Researcher: The target is a bacterial nuclear transport factor 2 family protein: MRQQFCSVWPATLAGMLVFAAIPQCGRAQPPSAASDPAPGAPLAQALPSDPGAVVRQLLEAMTSNDPARIRALFAANASQAYGNGPAKSGEDFFRWLDSDIIERGGRVNDPQVVVTGNDVVVTGQYNSRGYTSRADFLFRVEDGRIVSWRMRY

The starting minibinder is: MEVEAELEVYEDGTATATVTVYDDGEEIFEGTFTADPEEDPILDLPFRVADSDGNLYEIKVTVEAEKDGDEPSAEAEVEVELLYSN

The two are predicted to dock like this:
Amino acid sequence: MRQQFCSVWPATLAGMLVFAAIPQCGRAQPPSAASDPAPGAPLAQALPSDPGAVVRQLLEAMTSNDPARIRALFAANASQAYGNGPAKSGEDFFRWLDSDIIERGGRVNDPQVVVTGNDVVVTGQYNSRGYTSRADFLFRVEDGRIVSWRMRY
Amino acid sequence: MEVEAELEVYEDGTATATVTVYDDGEEIFEGTFTADPEEDPILDLPFRVADSDGNLYEIKVTVEAEKDGDEPSAEAEVEVELLYSN
Repeated sequence: MRQQFCSVWPATLAGMLVFAAIPQCGRAQPPSAASDPAPGAPLAQALPSDPGAVVRQLLEAMTSNDPARIRALFAANASQAYGNGPAKSGEDFFRWLDSDIIERGGRVNDPQVVVTGNDVVVTGQYNSRGYTSRADFLFRVEDGRIVSWRMRY
Repeated sequence: MEVEAELEVYEDGTATATVTVYDDGEEIFEGTFTADPEEDPILDLPFRVADSDGNLYEIKVTVEAEKDGDEPSAEAEVEVELLYSN
């Protein structure tokens, strides 16, 4: 039926310590503050500094592959980094955003969003054209705009 | 840092490379890269990861997939470059 060929290229002489990950079933329940306005309620909408709502709008804009909506959610001096590595910001950030996220149609499937103050953690599956990895993103939001995006890897 | 790559070729000619990155024997990242002989027969994509010391690496993955009649075949190449050392 299906034929598979498996070739392995070990790039390292690292130690032979191989342990299977133990599956976990527990999840933290993210808090939710958003709700539909009731009839007759004031026209006040989501708070301008609601970090969870800002990041959820980013995830929606990425899924829609809408470049203008994606870019508009970031501060002009926004930065991006991997792990404890160096950050890129400003024009370098937006070049990265255009080439690595927008042009490749990056999106997060099955996202879980956890908000702590101005910090928002998104986990799930990251997908783009021909590419899949885990998503593990730490965003910081200030004044209704994302000021940093750190991949926690 | 260590990098492992595994290539799987399917009967329809698609090919998936799974690239795993270790820091001191612990897996810190894994990505899958899929080439399709009809749509994207050559996938050439860099990704980046930092180790626990803050060193930043770029891993360039190339996956080529082809199908000659009913005979699928593929090739993968992985290059690692240190971009920043802490």

Modeller: Every structure and outcome here comes from computation, not measurement.

Researcher: In the first round, do the binder changes Leu45Tyr and Pro72Ala do anything to binding?

Modeller: Yes, they are predicted to strengthen it. On strand 4, Leu45 rests against target Arg104. Tyrosine keeps that contact, reaches target Tyr131 and hydrogen bonds to target Ser128, so its ring and hydroxyl plausibly help. Position 72 has no steady contact either way. As the pose shifts, binder Phe29 and Pro46 gain packing, while binder Ile28 loses its backbone hydrogen bond to target Arg134. Neither change is isolated, and both carry forward.

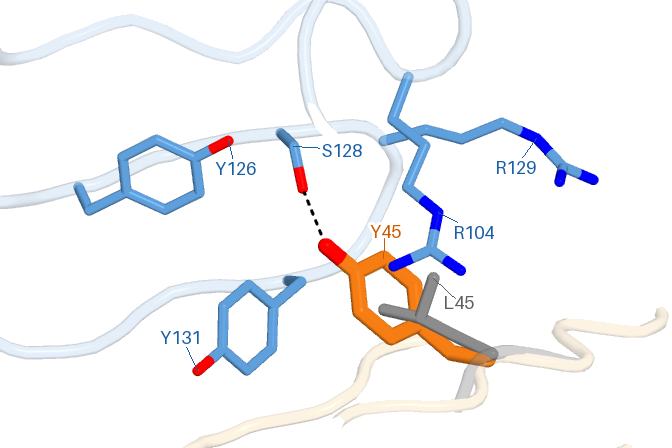
Leu45Tyr is shown near target Arg104, Ser128 and Tyr131, with the old side chain gray, the new one orange and target residues blue. Throughout, dashed lines are the polar contacts of just the one model drawn; the text goes by what most predictions agree on, which may be fewer bonds.

Researcher: What's the binding verdict on Val9Ser with Leu43Glu?

Modeller: Unfavorable: much weaker predicted binding. Val9, on strand 1, has no steady target contact, while Leu43, on strand 4, lies against target Gly130. The variant cannot be placed reliably, so its contacts are unknown. Glutamate may suit that close packing poorly, or serine may disturb the binder's fold.

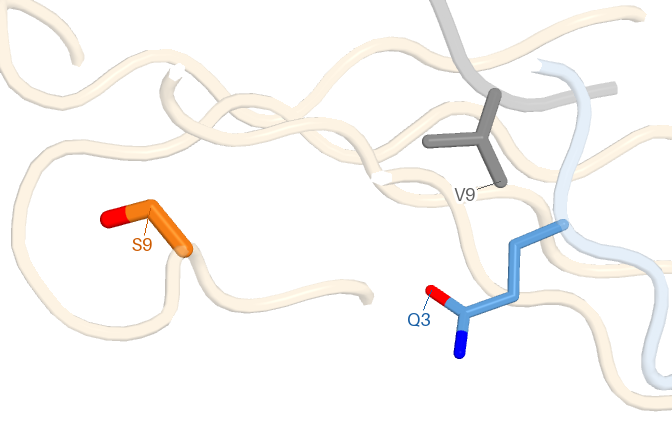
Val9Ser is overlaid on the earlier pose, near target Gln3.

Researcher: Gain, loss or no change from Tyr45Leu with Ser52Glu?

Modeller: A predicted loss. Leu45 still meets target Arg104 but gives up target Tyr131 and the hydrogen bond to Ser128. Binder loop residue 52 keeps its backbone hydrogen bond to target Asn84. The missing tyrosine contacts may matter in this design, but the added negative charge could also contribute.

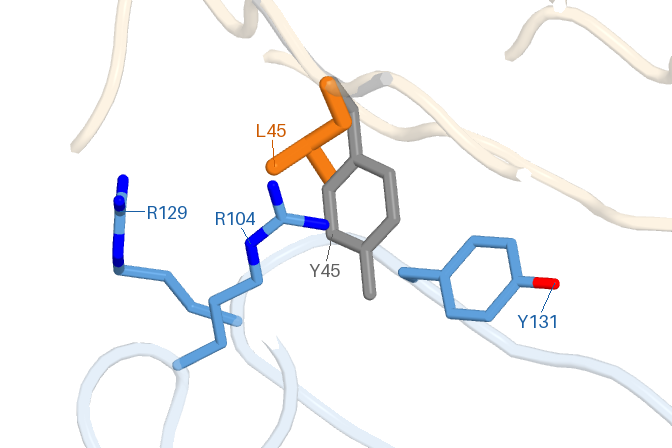
Tyr45Leu is shown with target Arg104, Arg129 and Tyr131.

Researcher: Can you tell me whether Glu30Asn, Thr32Ile and Glu75Pro improve or worsen binding?

Modeller: Neither; the prediction looks neutral, though the pose is different. On strand 3, residue 32 pairs with target Thr132 backbone to backbone, which isoleucine can do as well as threonine. Residue 30 only grazes the target before and after, and Pro75 picks up just a faint contact. None is kept.

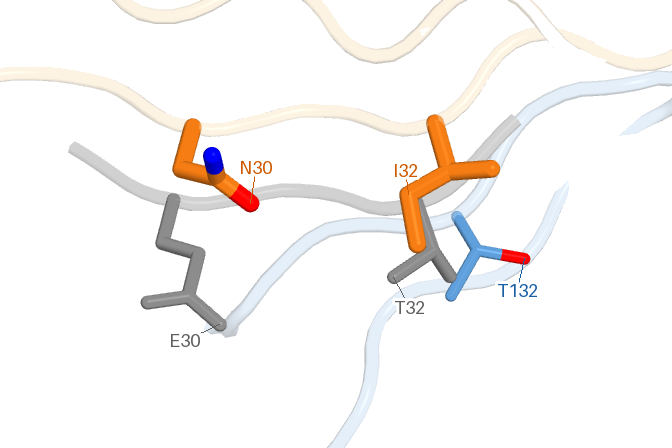
Thr32Ile and Glu30Asn are shown with target Thr132.

Researcher: Do Phe29His, Arg48Lys and Ser52Lys affect binding at all?

Modeller: Yes, they strengthen predicted binding. Phe29, on strand 3, lies against target Tyr131 and Tyr153; histidine keeps the Tyr153 packing and uses its polar ring to hydrogen bond to Tyr131. Arg48 sits near the like charge of target Lys88, whereas Lys48 forms a salt bridge with target Asp100, still resting on target Tyr82. Lys52 retains the backbone bond to target Asn84. Better polar pairing may explain the gain, and all three carry forward.

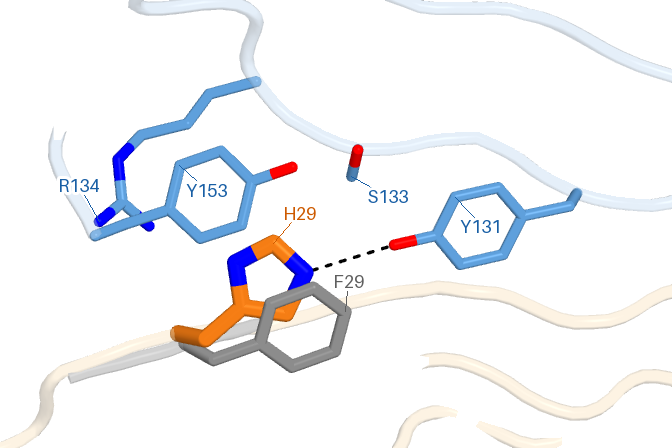
Phe29His is shown with target Tyr131, Ser133 and Tyr153.

Researcher: What's the verdict on His29Lys, Tyr45Leu and Lys48Arg?

Modeller: Indifferent: no real change in predicted binding. Lys29 and Leu45 lose the hydrogen bonds to target Tyr131 and Ser128 but still meet target Tyr153 and Arg104. Arg48 also reaches target Asp100, so that bridge doesn't require lysine. New packing by binder Phe47 and Val49 may offset the losses. The best design so far stays.

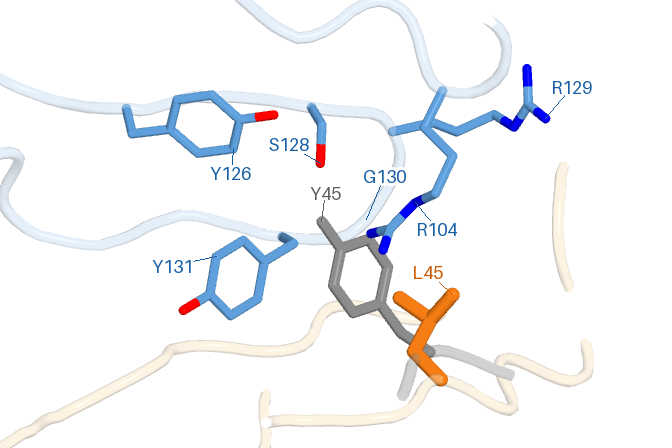
Tyr45Leu is shown among target Arg104, Ser128 and Tyr131.

Researcher: Gain, loss or no change from Glu6Gln and Glu8Ala?

Modeller: No change is predicted. Both lie on strand 1, where residue 6 has no steady partner and residue 8 merely trades a brush with target Met16 for one with Phe5. These charges seem to contribute little, and neither change is kept.

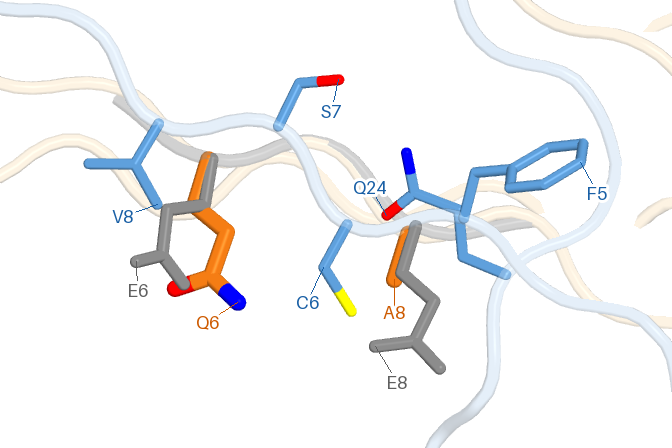
Glu6Gln and Glu8Ala are shown near target Phe5, Cys6 and Gln24.

Researcher: Do Tyr45Lys, Pro46Glu and Glu75Arg improve or worsen binding?

Modeller: Neither; together they are predicted to be neutral. Lys45 loses the tyrosine's contacts and approaches positively charged target Arg129. Glu46 replaces proline's packing and backbone bond to target Arg104 with a salt bridge, which may compensate, along with new packing by binder Phe47 and Val49. Residue 75 loses only faint contacts. The set is dropped.

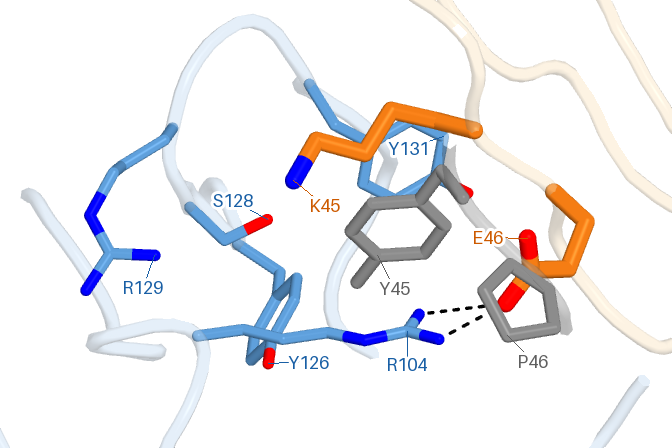
Tyr45Lys and Pro46Glu are shown with target Arg104, Arg129 and Tyr131.

Researcher: Do Leu7Met and Glu30Arg do anything to binding?

Modeller: Not really, the prediction is neutral. Leu7 rests on target Ala11, which methionine only skims. Residue 30 stays at the fringe of target Thr132 to Arg134 with either charge, suggesting little preference there. Neither is kept.

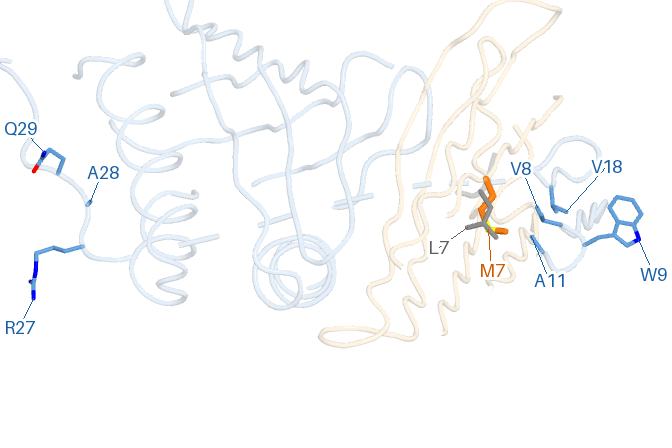
Leu7Met is shown near target Val8, Trp9 and Ala11.

Researcher: What's the binding verdict on Ala5Val and Thr16Glu?

Modeller: Indifferent: modelled binding is about the same. Residue 5 loses a glancing contact with target Trp9, and residue 16, on strand 2, has no steady partner in either form. Both appear peripheral and are left behind.

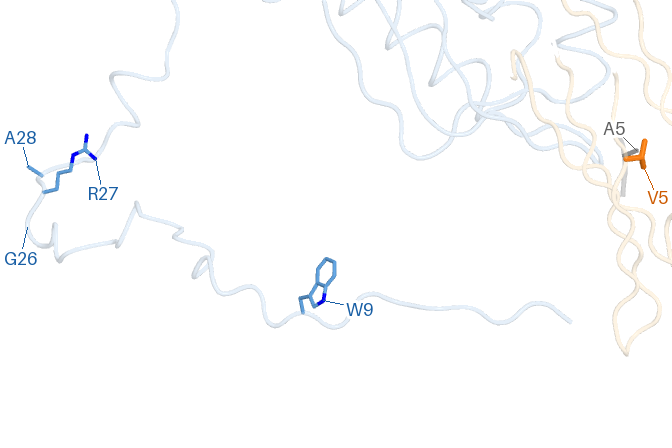
Ala5Val is shown near target Trp9 and Arg27.

Researcher: Gain, loss or no change from Tyr10Phe and Ala72Pro?

Modeller: No predicted change, so neither is adopted. Residue 10 loses a light touch on target Leu13, and residue 72 still has no lasting contact. Proline returns without apparent cost, which suggests that Tyr45 mattered more in the first round.

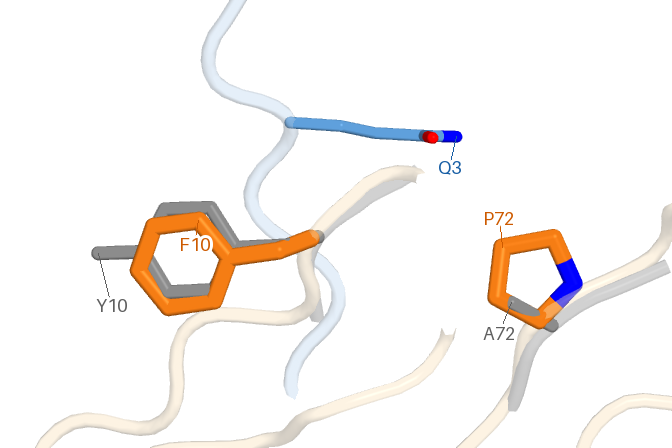
Tyr10Phe and Ala72Pro are shown with target Gln3.

Researcher: Can you tell me whether His29Ala and Pro46Arg improve or worsen binding?

Modeller: They worsen it in the prediction, and the pose is different. Alanine loses histidine's contacts with target Tyr131 and Tyr153. Arg46 gives up proline's packing and backbone bond to target Arg104 and puts a like charge beside it. Lost packing and repulsion are both plausible causes.

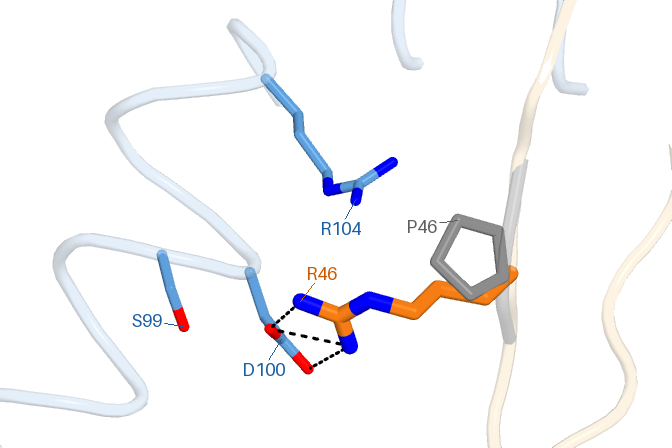
Pro46Arg is shown with target Ser99, Asp100 and Arg104.

Researcher: Do Glu8Val and Phe33Met affect binding at all?

Modeller: Not really, they are computed to be neutral. On strand 3, methionine lies against target Tyr131 as phenylalanine does, so a flexible hydrophobic side chain seems sufficient. Residue 8 loses only a marginal contact. Neither carries forward.

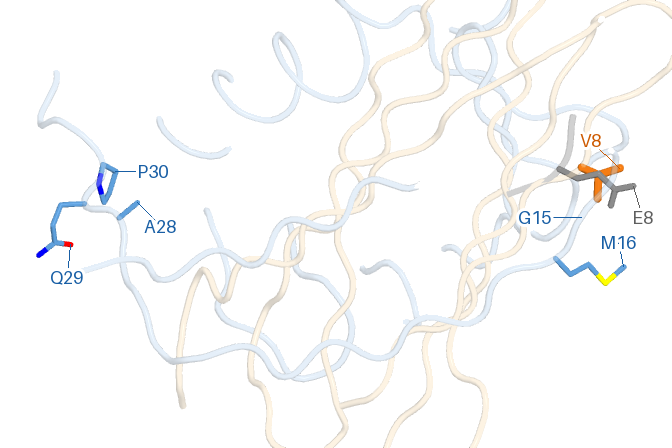
Glu8Val is shown near target Gly15, Met16 and Gln29.

Researcher: What's the verdict on Glu75Arg with Ala76Leu?

Modeller: Favorable: stronger predicted binding. Their own contacts don't explain it, since these strand 6 positions go from skimming the target around Val8 to having no steady contact. The effect may be indirect: the pose shifts, and binder Tyr45, Phe47 and Val49 gain packing against target Ser128, Tyr131 and Tyr153, respectively. Both changes join the best design so far.

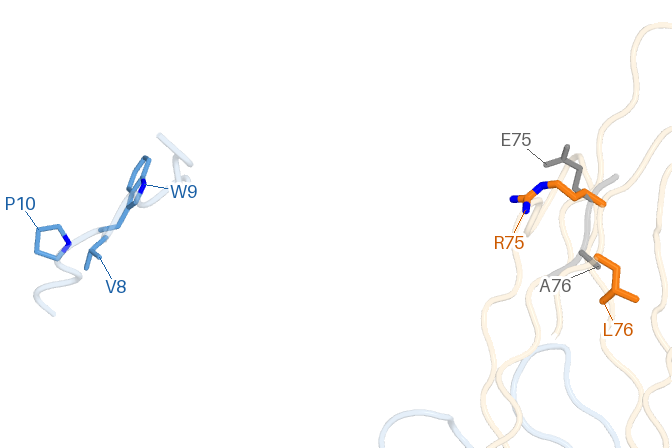
Glu75Arg and Ala76Leu are shown with target Val8, Trp9 and Pro10.

Researcher: Gain, loss or no change from Gly54His and Tyr84Trp?

Modeller: A predicted loss. Gly54, on strand 5, just grazes the target loop from Asn84 to Pro86. Histidine presses against Asn84, and binder Lys52 loses its backbone bond to that residue. Binder Trp84 meets target Pro86 as the tyrosine does. Extra bulk at either position may unsettle the fit against this loop.

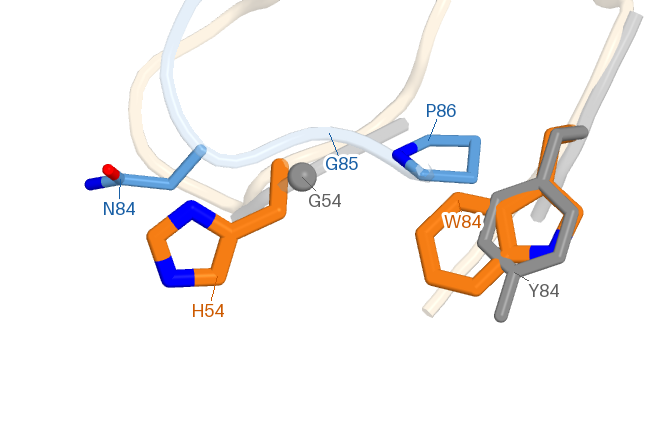
Gly54His and Tyr84Trp are shown with target Asn84, Gly85 and Pro86.

Researcher: Do Leu43Val and Ala50Lys improve or worsen binding?

Modeller: They are predicted to worsen it greatly. Leu43 rests on target Gly130 and Ala50 on target Tyr82, but the variant has no dependable pose to compare. Valine may fall short of its partner, or a long, charged lysine may not fit where alanine does.

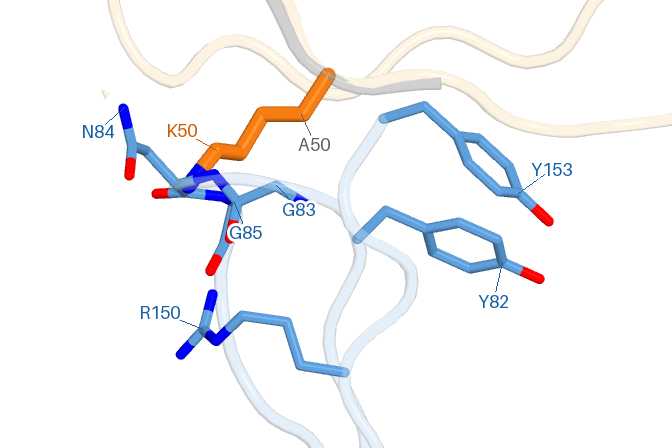
Ala50Lys is overlaid on the earlier pose, near target Tyr82, Asn84 and Tyr153.

Researcher: Do Tyr45Asp, Pro46Glu and Ala50Phe do anything to binding?

Modeller: Yes, they sharply weaken predicted binding. Both acids form salt bridges with target Arg104, but the tyrosine and proline contacts vanish, and Glu46 nears the like charge of target Asp100. Phe50 spreads from target Tyr82 onto Gly83 through Gly85, while binder Lys52 and Leu56 lose their hold on that loop and binder His29 loses its hydrogen bond. Crowding and repulsion may outweigh the new bridges.

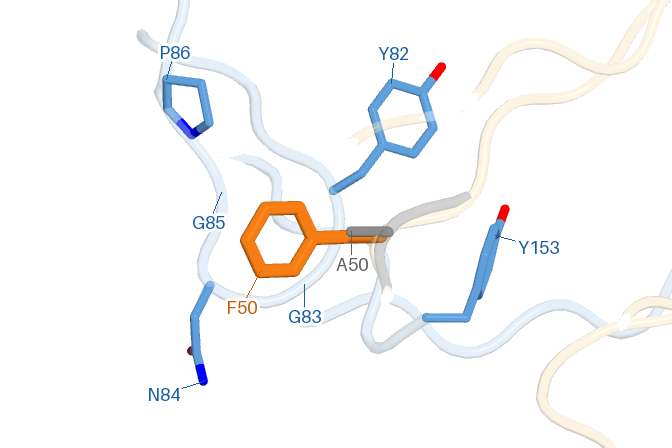
Ala50Phe is shown with target Tyr82, Gly83, Asn84 and Gly85.

Researcher: What's the binding verdict on Glu30Lys and Tyr84Lys?

Modeller: Indifferent: no real change is predicted. Residue 30 remains peripheral, and binder Lys84, on strand 6, still lies against target Pro86, perhaps using its hydrocarbon stem in place of the ring. Neither is kept.

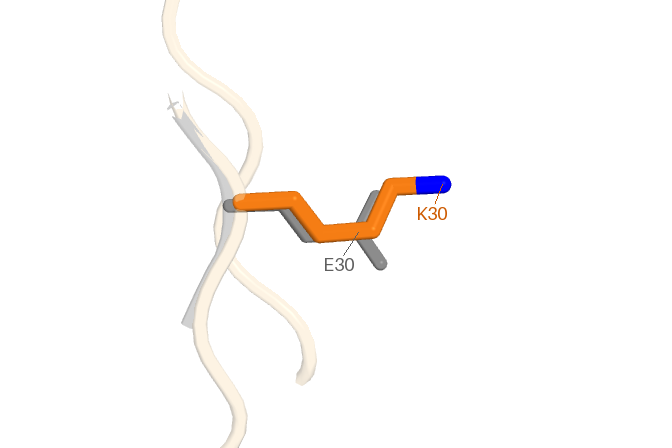
Glu30Lys is shown with no target residue close enough to draw.

Researcher: Which design is best overall?

Modeller: The one from round fourteen, predicted to bind far better than the start. It carries Phe29His, Leu45Tyr, Arg48Lys, Ser52Lys, Pro72Ala, Glu75Arg and Ala76Leu, and its interface is modelled with confidence.

Its sequence is: MEVEAELEVYEDGTATATVTVYDDGEEIHEGTFTADPEEDPILDYPFKVADKDGNLYEIKVTVEAEKDGDEASARLEVEVELLYSN

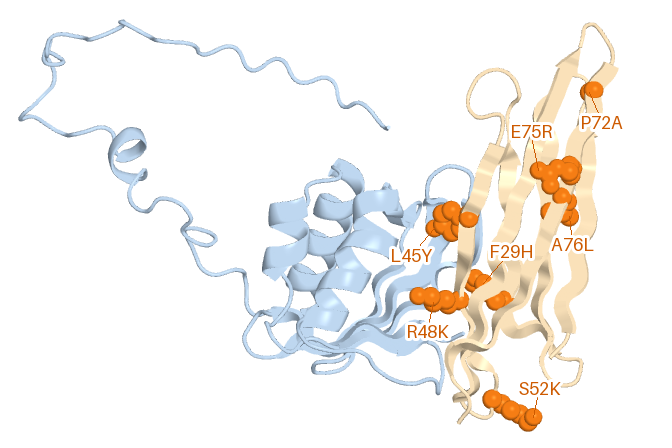
The final complex shows the target in pale blue and the binder in pale orange, with side chains that differ from the start as orange spheres.

Researcher: What does this target want from a binder?

Modeller: The predictions favor an interface carried by binder strands 3 and 4. Binder residues 32 and 34 pair through their backbones with target Thr132 and Gly130. Hydrophobic side chains at binder positions 33 and 47 cover target Tyr131, while binder Leu43, Val49 and Leu56 meet target Gly130, Tyr153 and Tyr82, respectively.

They also favor side chains that combine packing with polar pairing: binder His29 against target Tyr131 and Tyr153, binder Tyr45 against target Arg104 and Ser128, and lysine or arginine at 48 facing target Asp100. Those two rings can be replaced in some combinations where other packing appears. Binder Pro46 holds target Arg104, and small residues at 50 and 54 seem to leave room for the backbone bond from binder residue 52 to target Asn84.

The predictions argue against bulk at binder positions 50 and 54, replacing Leu43, trimming residue 29 to alanine, a positive charge at 46, and paired acids at 45 and 46. Each of these comes with other changes, so the individual warnings remain inferences.